# A nanobody interface on the decarboxylase UlaD

Target, bacterial 3-keto-L-gulonate-6-phosphate decarboxylase UlaD (possibly a single domain): MAKEFNGDVQIELTGYWTWEQAQQWRDAGIQQVVYHRSRDAQAAGVAWGEADITAIKRLSDMGFKVTVTGGLALEDLPLFKGIPIHVFIAGRSIRDAESPVEAARQFKRSIAQLWG

Starting nanobody: QLQLVESGGGLVQAGGSMRLSCAASGTIDDDVTGWHRQAPGKQRELVARIFDDETDYDDSVKGRFTISRDNTKNTVYLQMNSLKVEDTAVYYCAALSFPVDEDVIVPNDYWGQGTQVTVSS

Folding the sequences together gives this model.
């Protein structure tokens, strides 16, 4: 599914997709993908896992700018260390925190420590 | 788009001092800012960084180098004292910006062009 983000086209990775499709998107000049931990996984309490990290790293190695989203919590950030993540969408971890400003600051500190 | 411009490099005798400056084209007070260096034939390495007034130094420069930041001038400084020949390198200013728009965090790396520091014996 293609969407525009900041004037660029990106593919949201919801539902079924294949690595052959991803290569076709790269070949067609698509630069950005959004990797979303599904609402079902979030609702079931299924954490970010090795399969997610492997997929995200492979997408990045293919040359995509990768956005990560889908219940991203502060404690999940170390899982992504070493991957050049384009955008983090923290969602409810910031919006629904008791202090969204402080939650955002803590995300920034973690990113600074892991990638800085 | 943030731009970083280093200045203050040059030739200095061992045991001497030198101060590097890095002028940013915009505000850097929420960024991780710092200095890296690359000696000929070596990989670029972190020298010092500052974020939220906390500093971190490579062990090889602790006690000799001091990083500081003047947010009113958007400038980062590296005061280098007791310089050694092994400090000879190209020094790069770097900033990691990660602006937040509500719950969206967009990390971006910015690098200066580098300034040569040569320490002679």
């Amino acid at each position: 599914m293609a969407k525009e983000f900041n004037g660029d086209v990106q593919i949201e990775l919801t539902g079924y997709w294949t690595w052959e499709q991803a290569q076709q998107w790269r070949d067609a000049g698509i630069q950005q993908v959004v990797y979303h931990r599904s609402r079902d996984a979030q609702a079931a309490g299924v954490a970010w896992g090795e399969a997610d990290i492997t997929a995200i790293k492979r997408l990045s190695d293919m040359g995509f700018k990768v956005t990560v989203t889908g219940g991203l919590a502060l404690e999940d950030l170390p899982l992504f260390k070493g991957i050049p993540i384009h955008v983090f969408i923290a969602g409810r971890s910031i919006r629904d925190a008791e202090s969204p400003v402080e939650a955002a600051r803590q995300f920034k500190r973690s990113i600074a420590q892991l990638w800085g | 788009q943030l731009q970083l411009v280093e200045s203050g490099g040059g030739l200095v005798q061992a045991g001497g001092s030198m101060r590097l400056s890095c002028a940013a084209s915009g505000t850097i007070d929420d960024d991780v800012t710092g200095w890296h260096r690359q000696a000929p034939g070596k990989q670029r390495e972190l020298v010092a960084r500052i974020f939220d007034d906390e500093t971190d130094y490579d062990d090889s420069v602790k006690g000799r180098f001091t990083i500081s930041r003047d947010n009113t001038k958007n400038t980062v400084y590296l005061q280098m004292n007791s310089l050694k020949v092994e400090d000879t390198a190209v020094y790069y200013c770097a900033a990691l910006s990660f602006p937040v728009d509500e719950d969206v965090i967009v990390p971006n790396d910015y690098w200066g062009q580098g300034t040569q520091v040569t320490v002679s014996s």

The site comprises a target strand (Val87 to Ile89), the adjoining segment through Arg95, and a helix leading to the terminal Trp115 and Gly116. Initially, the binder's CDR3 pairs with the strand backbone and covers nearby hydrophobic side chains, while CDR1 and CDR2 meet the helix.

Numbering is sequential along each chain rather than by an antibody scheme, and residues belong to the binder unless assigned to the target. All structures and effects on binding are computed, not measured. Each variant is compared with its parent, the best design up to that point.

## The hydrophobic face and its charged rim

The modeled complex suggests that L96Y+F98E+I105Y greatly loosens binding. In the parent, Leu96 lies against target Trp115, while Phe98 and Ile105 both touch target Ile111. The variant cannot be placed reliably, but a charge and larger polar rings plausibly suit this hydrophobic surface poorly.

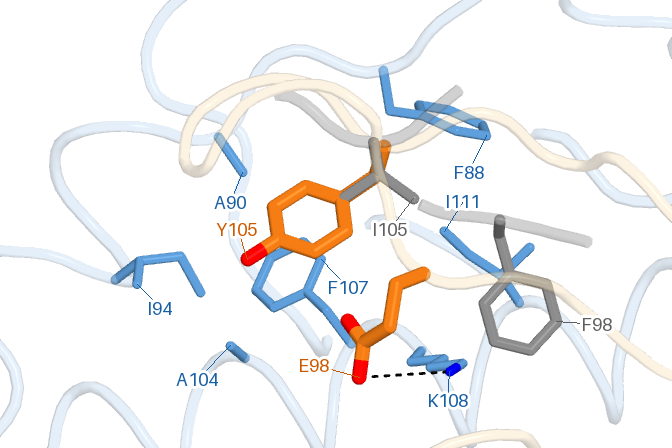
I105Y and F98E near target Phe107, Lys108 and Ile111, with old side chains gray, new ones orange and target residues blue. These views use one predicted model apiece and draw its polar contacts as dashes; the discussion ignores those that don't recur across predictions.

The F51Y+D103E+V104W change seems to hurt predicted binding. The parent's Phe51 rests on the target helix, Asp103 pairs with target Arg95, and Val104 touches target Ile89. All three side chains grow, but without a dependable pose the loss cannot be traced to any one.

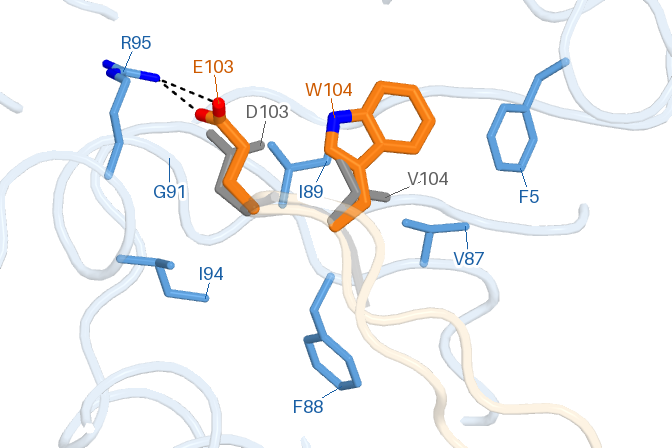
D103E and V104W near target Val87, Ile89 and Arg95.

On this prediction, D52F+F98L+I105Y would make binding weaker. Phe52 cannot form the salt bridge that Asp52 makes with target Arg109, and the other replacements alter the side chains covering target Ile111. Either could matter, although the new arrangement is uncertain.

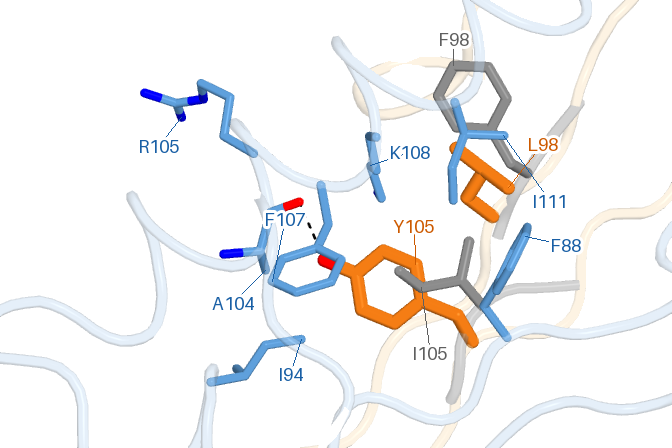
I105Y and F98L near target Phe107, Lys108 and Ile111.

If we introduce D52E+D56Y+D103E, we expect tighter binding. Asp52 pairs only with target Arg109, whereas Glu52 also reaches target Arg105, presumably through its extra methylene. Glu103 keeps the salt bridge to target Arg95 but loses the hydrogen bond to target Gly91. Position 56 has no stable contact before or after. All three replacements are carried forward, with their separate contributions unresolved.

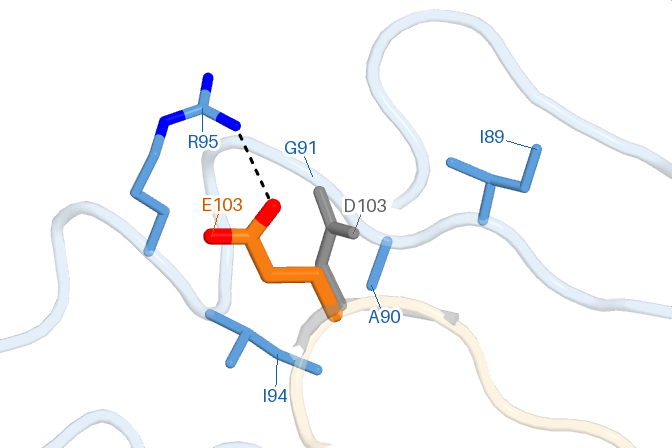
D103E near target Gly91, Ile94 and Arg95.

With P99D+V100E+I105L, the modeled binder appears to bind much more tightly. Like isoleucine, Leu105 bonds to the backbone of target Phe88 and touches target Phe107 and Ile111. Positions 99 and 100 make no persistent contact, so local interactions do not explain the gain. A shift in pose may contribute: Val32 now meets target Lys108, Leu46 meets target Trp115, and Arg49 bonds to the backbone of target Ile111. This variant becomes the parent.

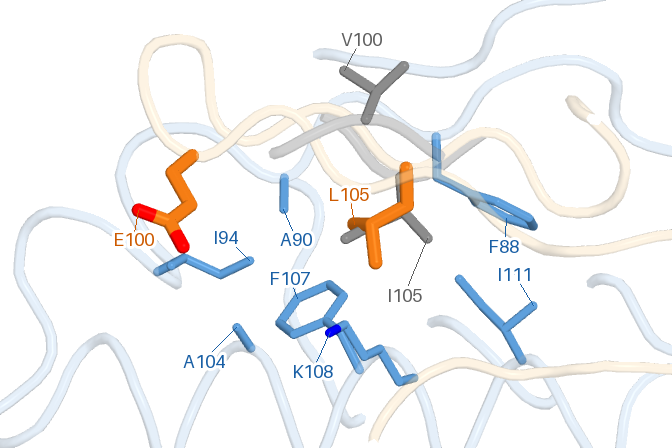
I105L and V100E near target Phe88, Phe107 and Ile111.

## The target helix and its tail

Grafting D29S+Y56D+P107M onto the parent greatly loosens its predicted grip. In the parent's shifted pose, Tyr56 lies across target Ala112, Gln113 and Trp115 and hydrogen-bonds to that glutamine. Asp56 does neither, which may outweigh the new backbone bonding between Met107 and target His86. Position 29 stays out of contact.

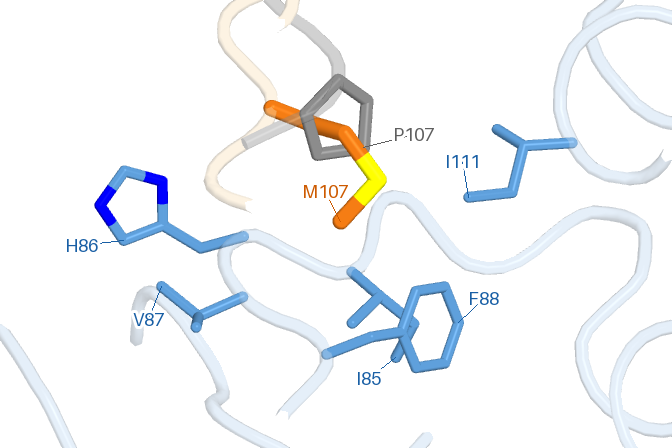
P107M near target Ile85, His86 and Phe88.

The model suggests that D31E+E52W+D101Y loosens binding considerably. Glu31 loses the salt bridge from Asp31 to target Lys108, and Trp52 touches target Arg105 without the charge pairing of Glu52. Tyr101 gives up a glancing contact with target Arg95, and the pose shifts. Both the charge and the reach of acids may matter along this basic helix.

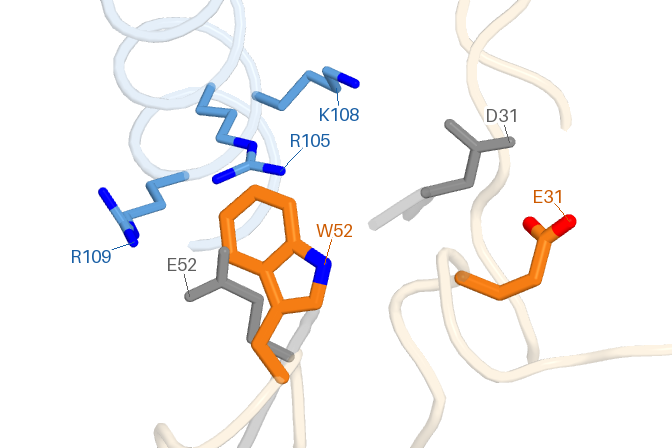
E52W and D31E near target Arg105, Lys108 and Arg109.

The R49M+Y56F+V106Y change seems to hurt computed binding severely. Methionine cannot reproduce the hydrogen bonds from Arg49 to the backbone of target Ile111 and Leu114. Phe56 lacks the tyrosine hydroxyl, and Tyr106 adds bulk where valine meets target Val87. No reliable pose emerges to separate these possible causes.

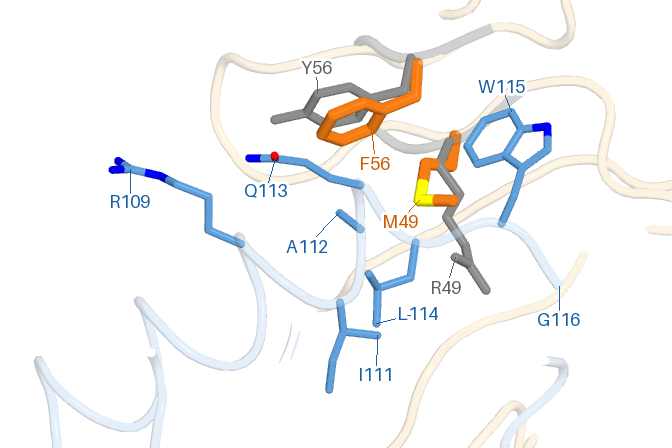
R49M and Y56F near target Ile111, Gln113 and Leu114, with the variant laid onto the parent's pose.

## The strand edge and neighboring helix contacts

On this prediction, L105M+V106I+N108H would make binding much weaker. Met105 keeps the backbone pairing but trades target Ile111 for target Ala104 and Lys108. Ile106 adds contact with target Phe5, while His108 loses a marginal one with target Gly116. Arg49 also releases target Ile111, suggesting that changes in CDR3 spread across the interface.

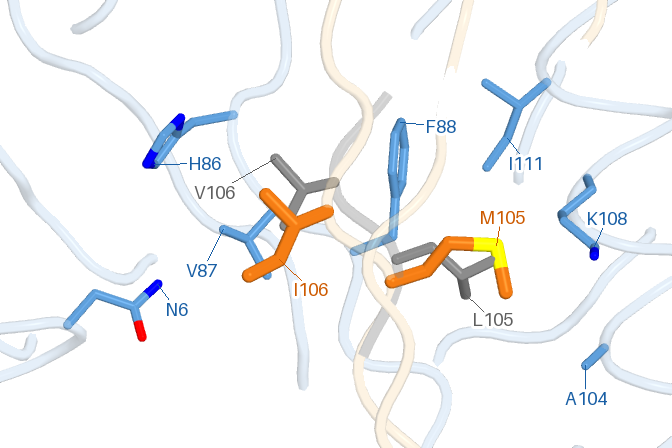
L105M and V106I near target Val87, Ala104 and Ile111.

If we introduce D30T+Y56N+L105V, we expect far looser binding. The shorter Val105 still touches target Ile111 but no longer reaches target Phe107. Asn56 loses the tyrosine's hold around target Gln113, and Thr30 drops a faint contact with target Lys108. Reduced packing in separate regions is a likely cause.

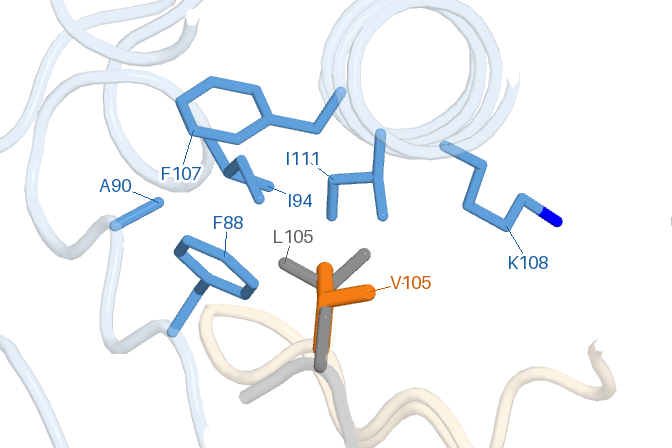
L105V near target Phe88, Phe107 and Ile111.

With Y56F+E103F+V104I, the modeled binder appears to bind much less tightly. Phe103 retains the backbone bond to target Ala90 but forfeits the salt bridge to target Arg95. Ile104 touches target Ile89 as valine does. Phe56 disengages despite keeping the ring, which hints that the hydroxyl helps seat Tyr56.

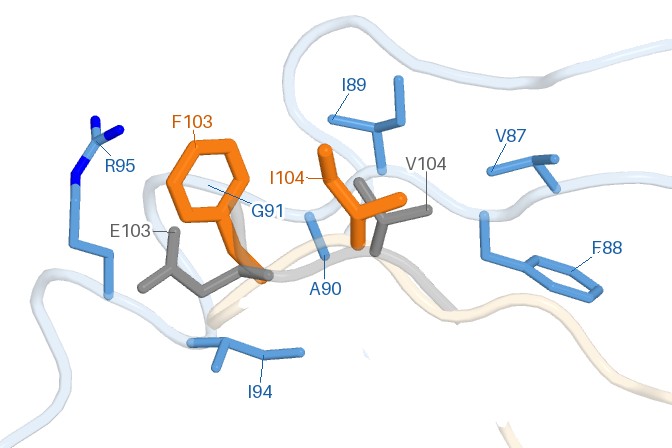
E103F and V104I near target Ile89, Ala90 and Arg95.

Grafting F51Q+E54W+D101Y onto the parent sharply weakens its predicted grip. Phe51 lies against target Arg105, Lys108 and Arg109, whereas Gln51 offers hydrogen bonds instead. Trp54 touches target Arg109 and Gln113 but loses the salt bridge from Glu54 to that arginine, and Tyr101 makes no lasting contact. The new interactions apparently compensate poorly for the old.

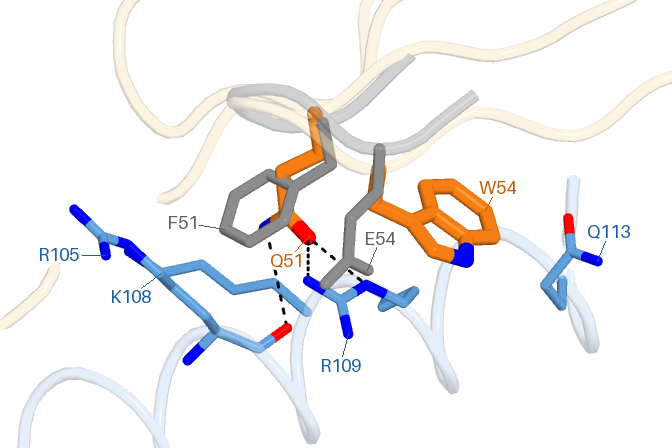
F51Q and E54W near target Arg105, Arg109 and Gln113, with the parent laid onto the new pose.

The modeled complex suggests that V32Y+V104E+N108T greatly loosens binding. Tyr32 adds target Arg109 to the contacts of valine, Glu104 adds target Val87, and Thr108 no longer grazes target Gly116. However, the pose shifts and Arg49 leaves the backbone of target Ile111 and Leu114. The larger ring may displace the binder, and a carboxylate may be unfavorable on the hydrophobic strand.

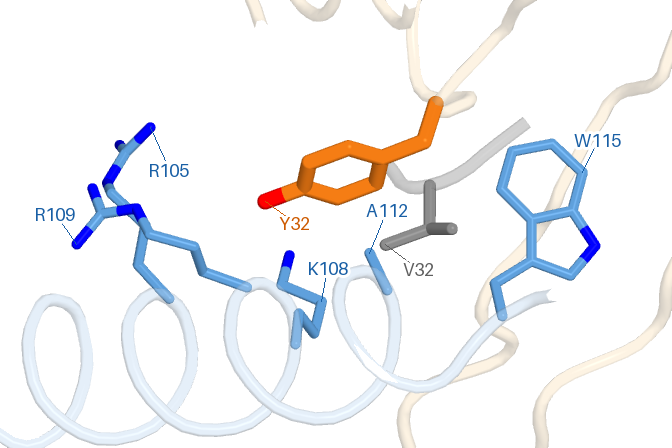
V32Y near target Lys108, Arg109 and Ala112.

The Y56F+D101A+V106W change seems to hurt predicted binding badly. It removes the hydroxyl of Tyr56 and an acid that brushes target Arg95, and substitutes a large indole for the valine on target Val87. Crowding at the strand is possible, but the variant's placement is too uncertain to tell.

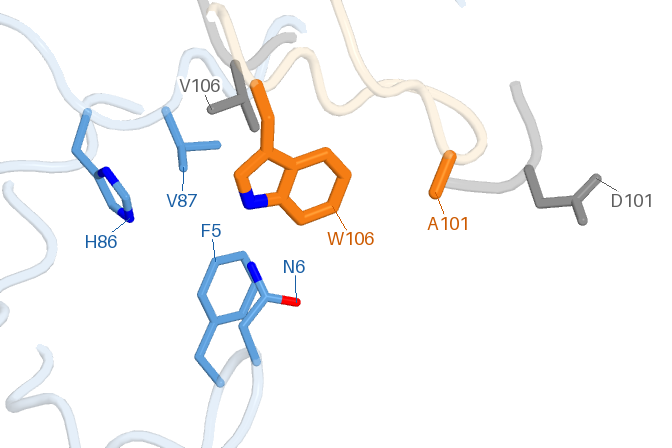
V106W and D101A with target Phe5, His86 and Val87.

On this prediction, Y57Q+D58T+E103T would make binding far weaker. Target Trp115 loses its hydrogen bond and packing with Asp58, along with a light touch from Tyr57. Thr103 preserves the backbone bond to target Ala90 but has no charge to pair with target Arg95. The pose shifts, perhaps because both ends of the interface are disturbed.

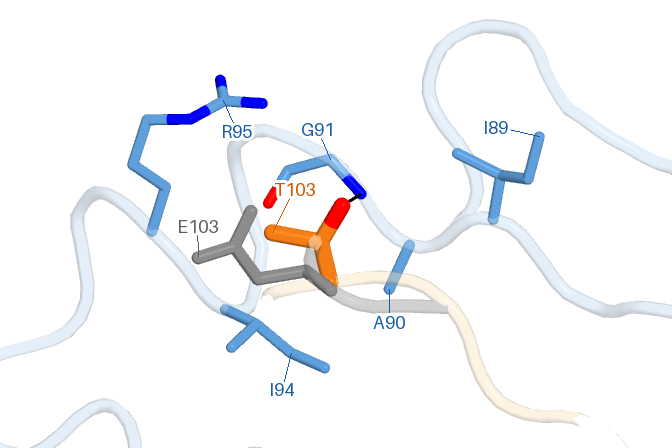
E103T near target Ala90, Gly91 and Arg95.

If we introduce F51Y+E103D+L105V, we expect much looser binding. In a shifted pose, Tyr51 keeps target Arg109 and gains target Ala112 but leaves target Arg105 and Lys108. Val105 again falls short of target Phe107. Asp103 retains the salt bridge to target Arg95, so lost packing is a likelier explanation than lost charge pairing.

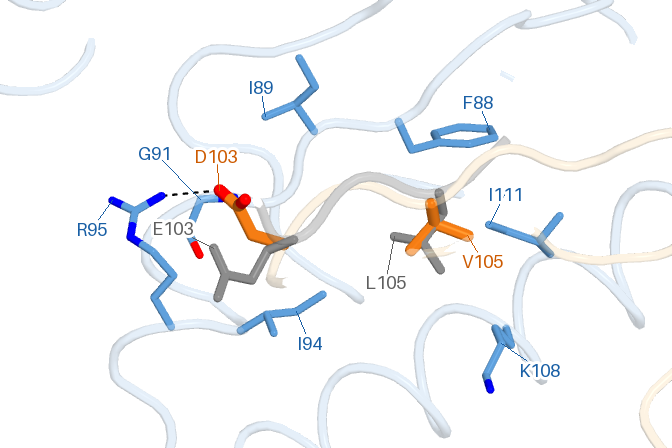
E103D and L105V near target Phe88, Arg95 and Ile111.

## The basic side chains of the site

With R49K+F51T+P107E, the modeled binder appears to bind far less tightly. Lysine keeps the charge of Arg49 but lacks its branched hydrogen-bond donor group. Threonine offers the helix less surface than Phe51, and glutamate replaces a proline resting on target Phe88 and Ile111. Each could be costly, although no trustworthy pose shows the new contacts.

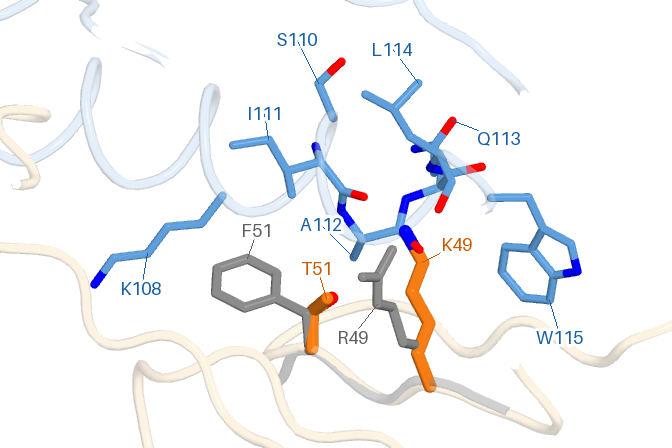
R49K and F51T near target Lys108, Ile111 and Leu114, with the variant laid onto the parent's pose.

Grafting D31A+E103D+V104I onto the parent loosens its predicted grip. Ala31 loses the salt bridge to target Lys108, while Asp103 still pairs with target Arg95 and Ile104 still touches target Ile89. The missing acid is a plausible cause, though Val32, Leu46 and Arg49 also change contacts.

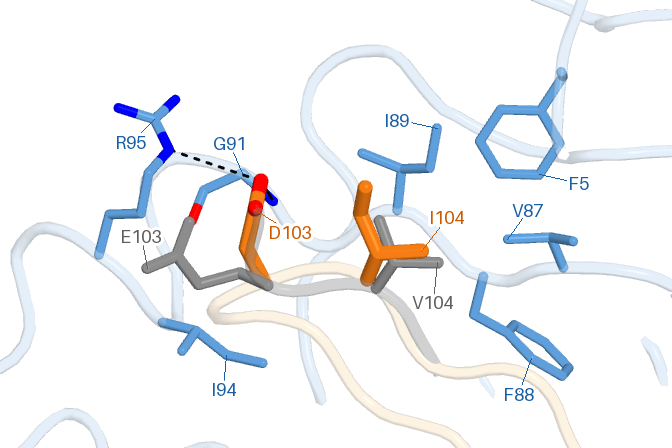
E103D and V104I near target Ile89, Gly91 and Arg95.

The model suggests that F51D+E52D+D101R loosens binding substantially. Asp51 pairs with target Arg109, and Asp52 with target Arg105 and Arg109, but the packing of Phe51 and Glu52 disappears. Arg101 replaces an acid near target Arg95 and makes no stable contact. Additional salt bridges do not appear to substitute for covering the helix.

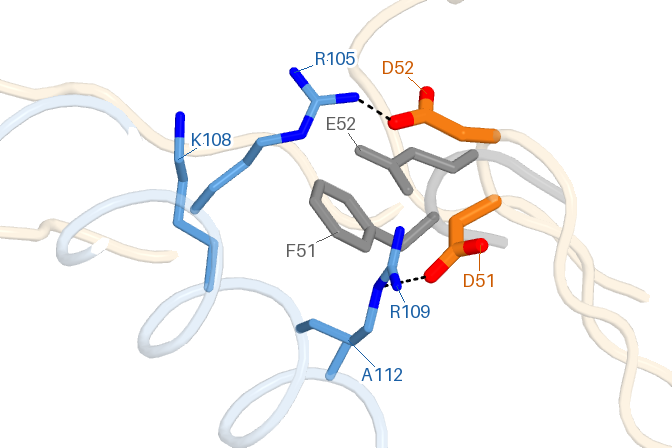
F51D and E52D near target Arg105, Lys108 and Arg109.

## The interface as a whole

The best design carries D52E+D56Y+P99D+V100E+D103E+I105L and is predicted to bind far more tightly than the starting nanobody, with a confidently modeled interface.

Final sequence: QLQLVESGGGLVQAGGSMRLSCAASGTIDDDVTGWHRQAPGKQRELVARIFEDETYYDDSVKGRFTISRDNTKNTVYLQMNSLKVEDTAVYYCAALSFDEDEEVLVPNDYWGQGTQVTVSS

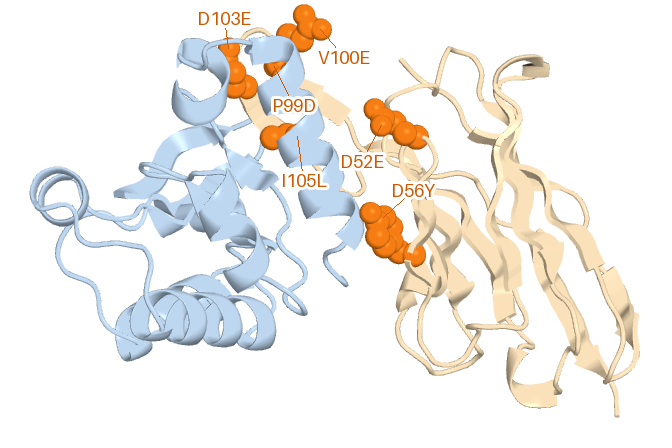
The final complex, with the target pale blue, the binder pale orange and side chains that differ from the start as orange spheres.

Because every variant combines replacements, preferences at single positions remain inferences. Along the strand, the predictions favor a CDR3 that pairs with the backbone of target Phe88, Ala90 and Gly91, with glutamate at 103 facing target Arg95. Leucine at 105 suits target Phe107 and Ile111, compact nonpolar residues at 104, 106 and 107 line the strand, and Leu96 and Phe98 cover the adjacent helix.

On that helix, the predictions favor phenylalanine at 51 and a small hydrophobic residue at 32, bordered by acids: Asp31 for target Lys108, Glu52 for target Arg105 and Glu54 for target Arg109. At the tail, Leu46, Tyr56 and Asp58 gather around target Trp115, while Arg49 bonds to the backbone of target Ile111 and Leu114. The bond to target Ile111 disappears in every reliably placed variant of the final design, so it may mark the preferred pose.

The predictions disfavor combinations that put aromatic bulk at 104 to 106, shorten Leu105, remove paired acids, or replace Arg49, Phe51 or Tyr56, even with close chemical relatives.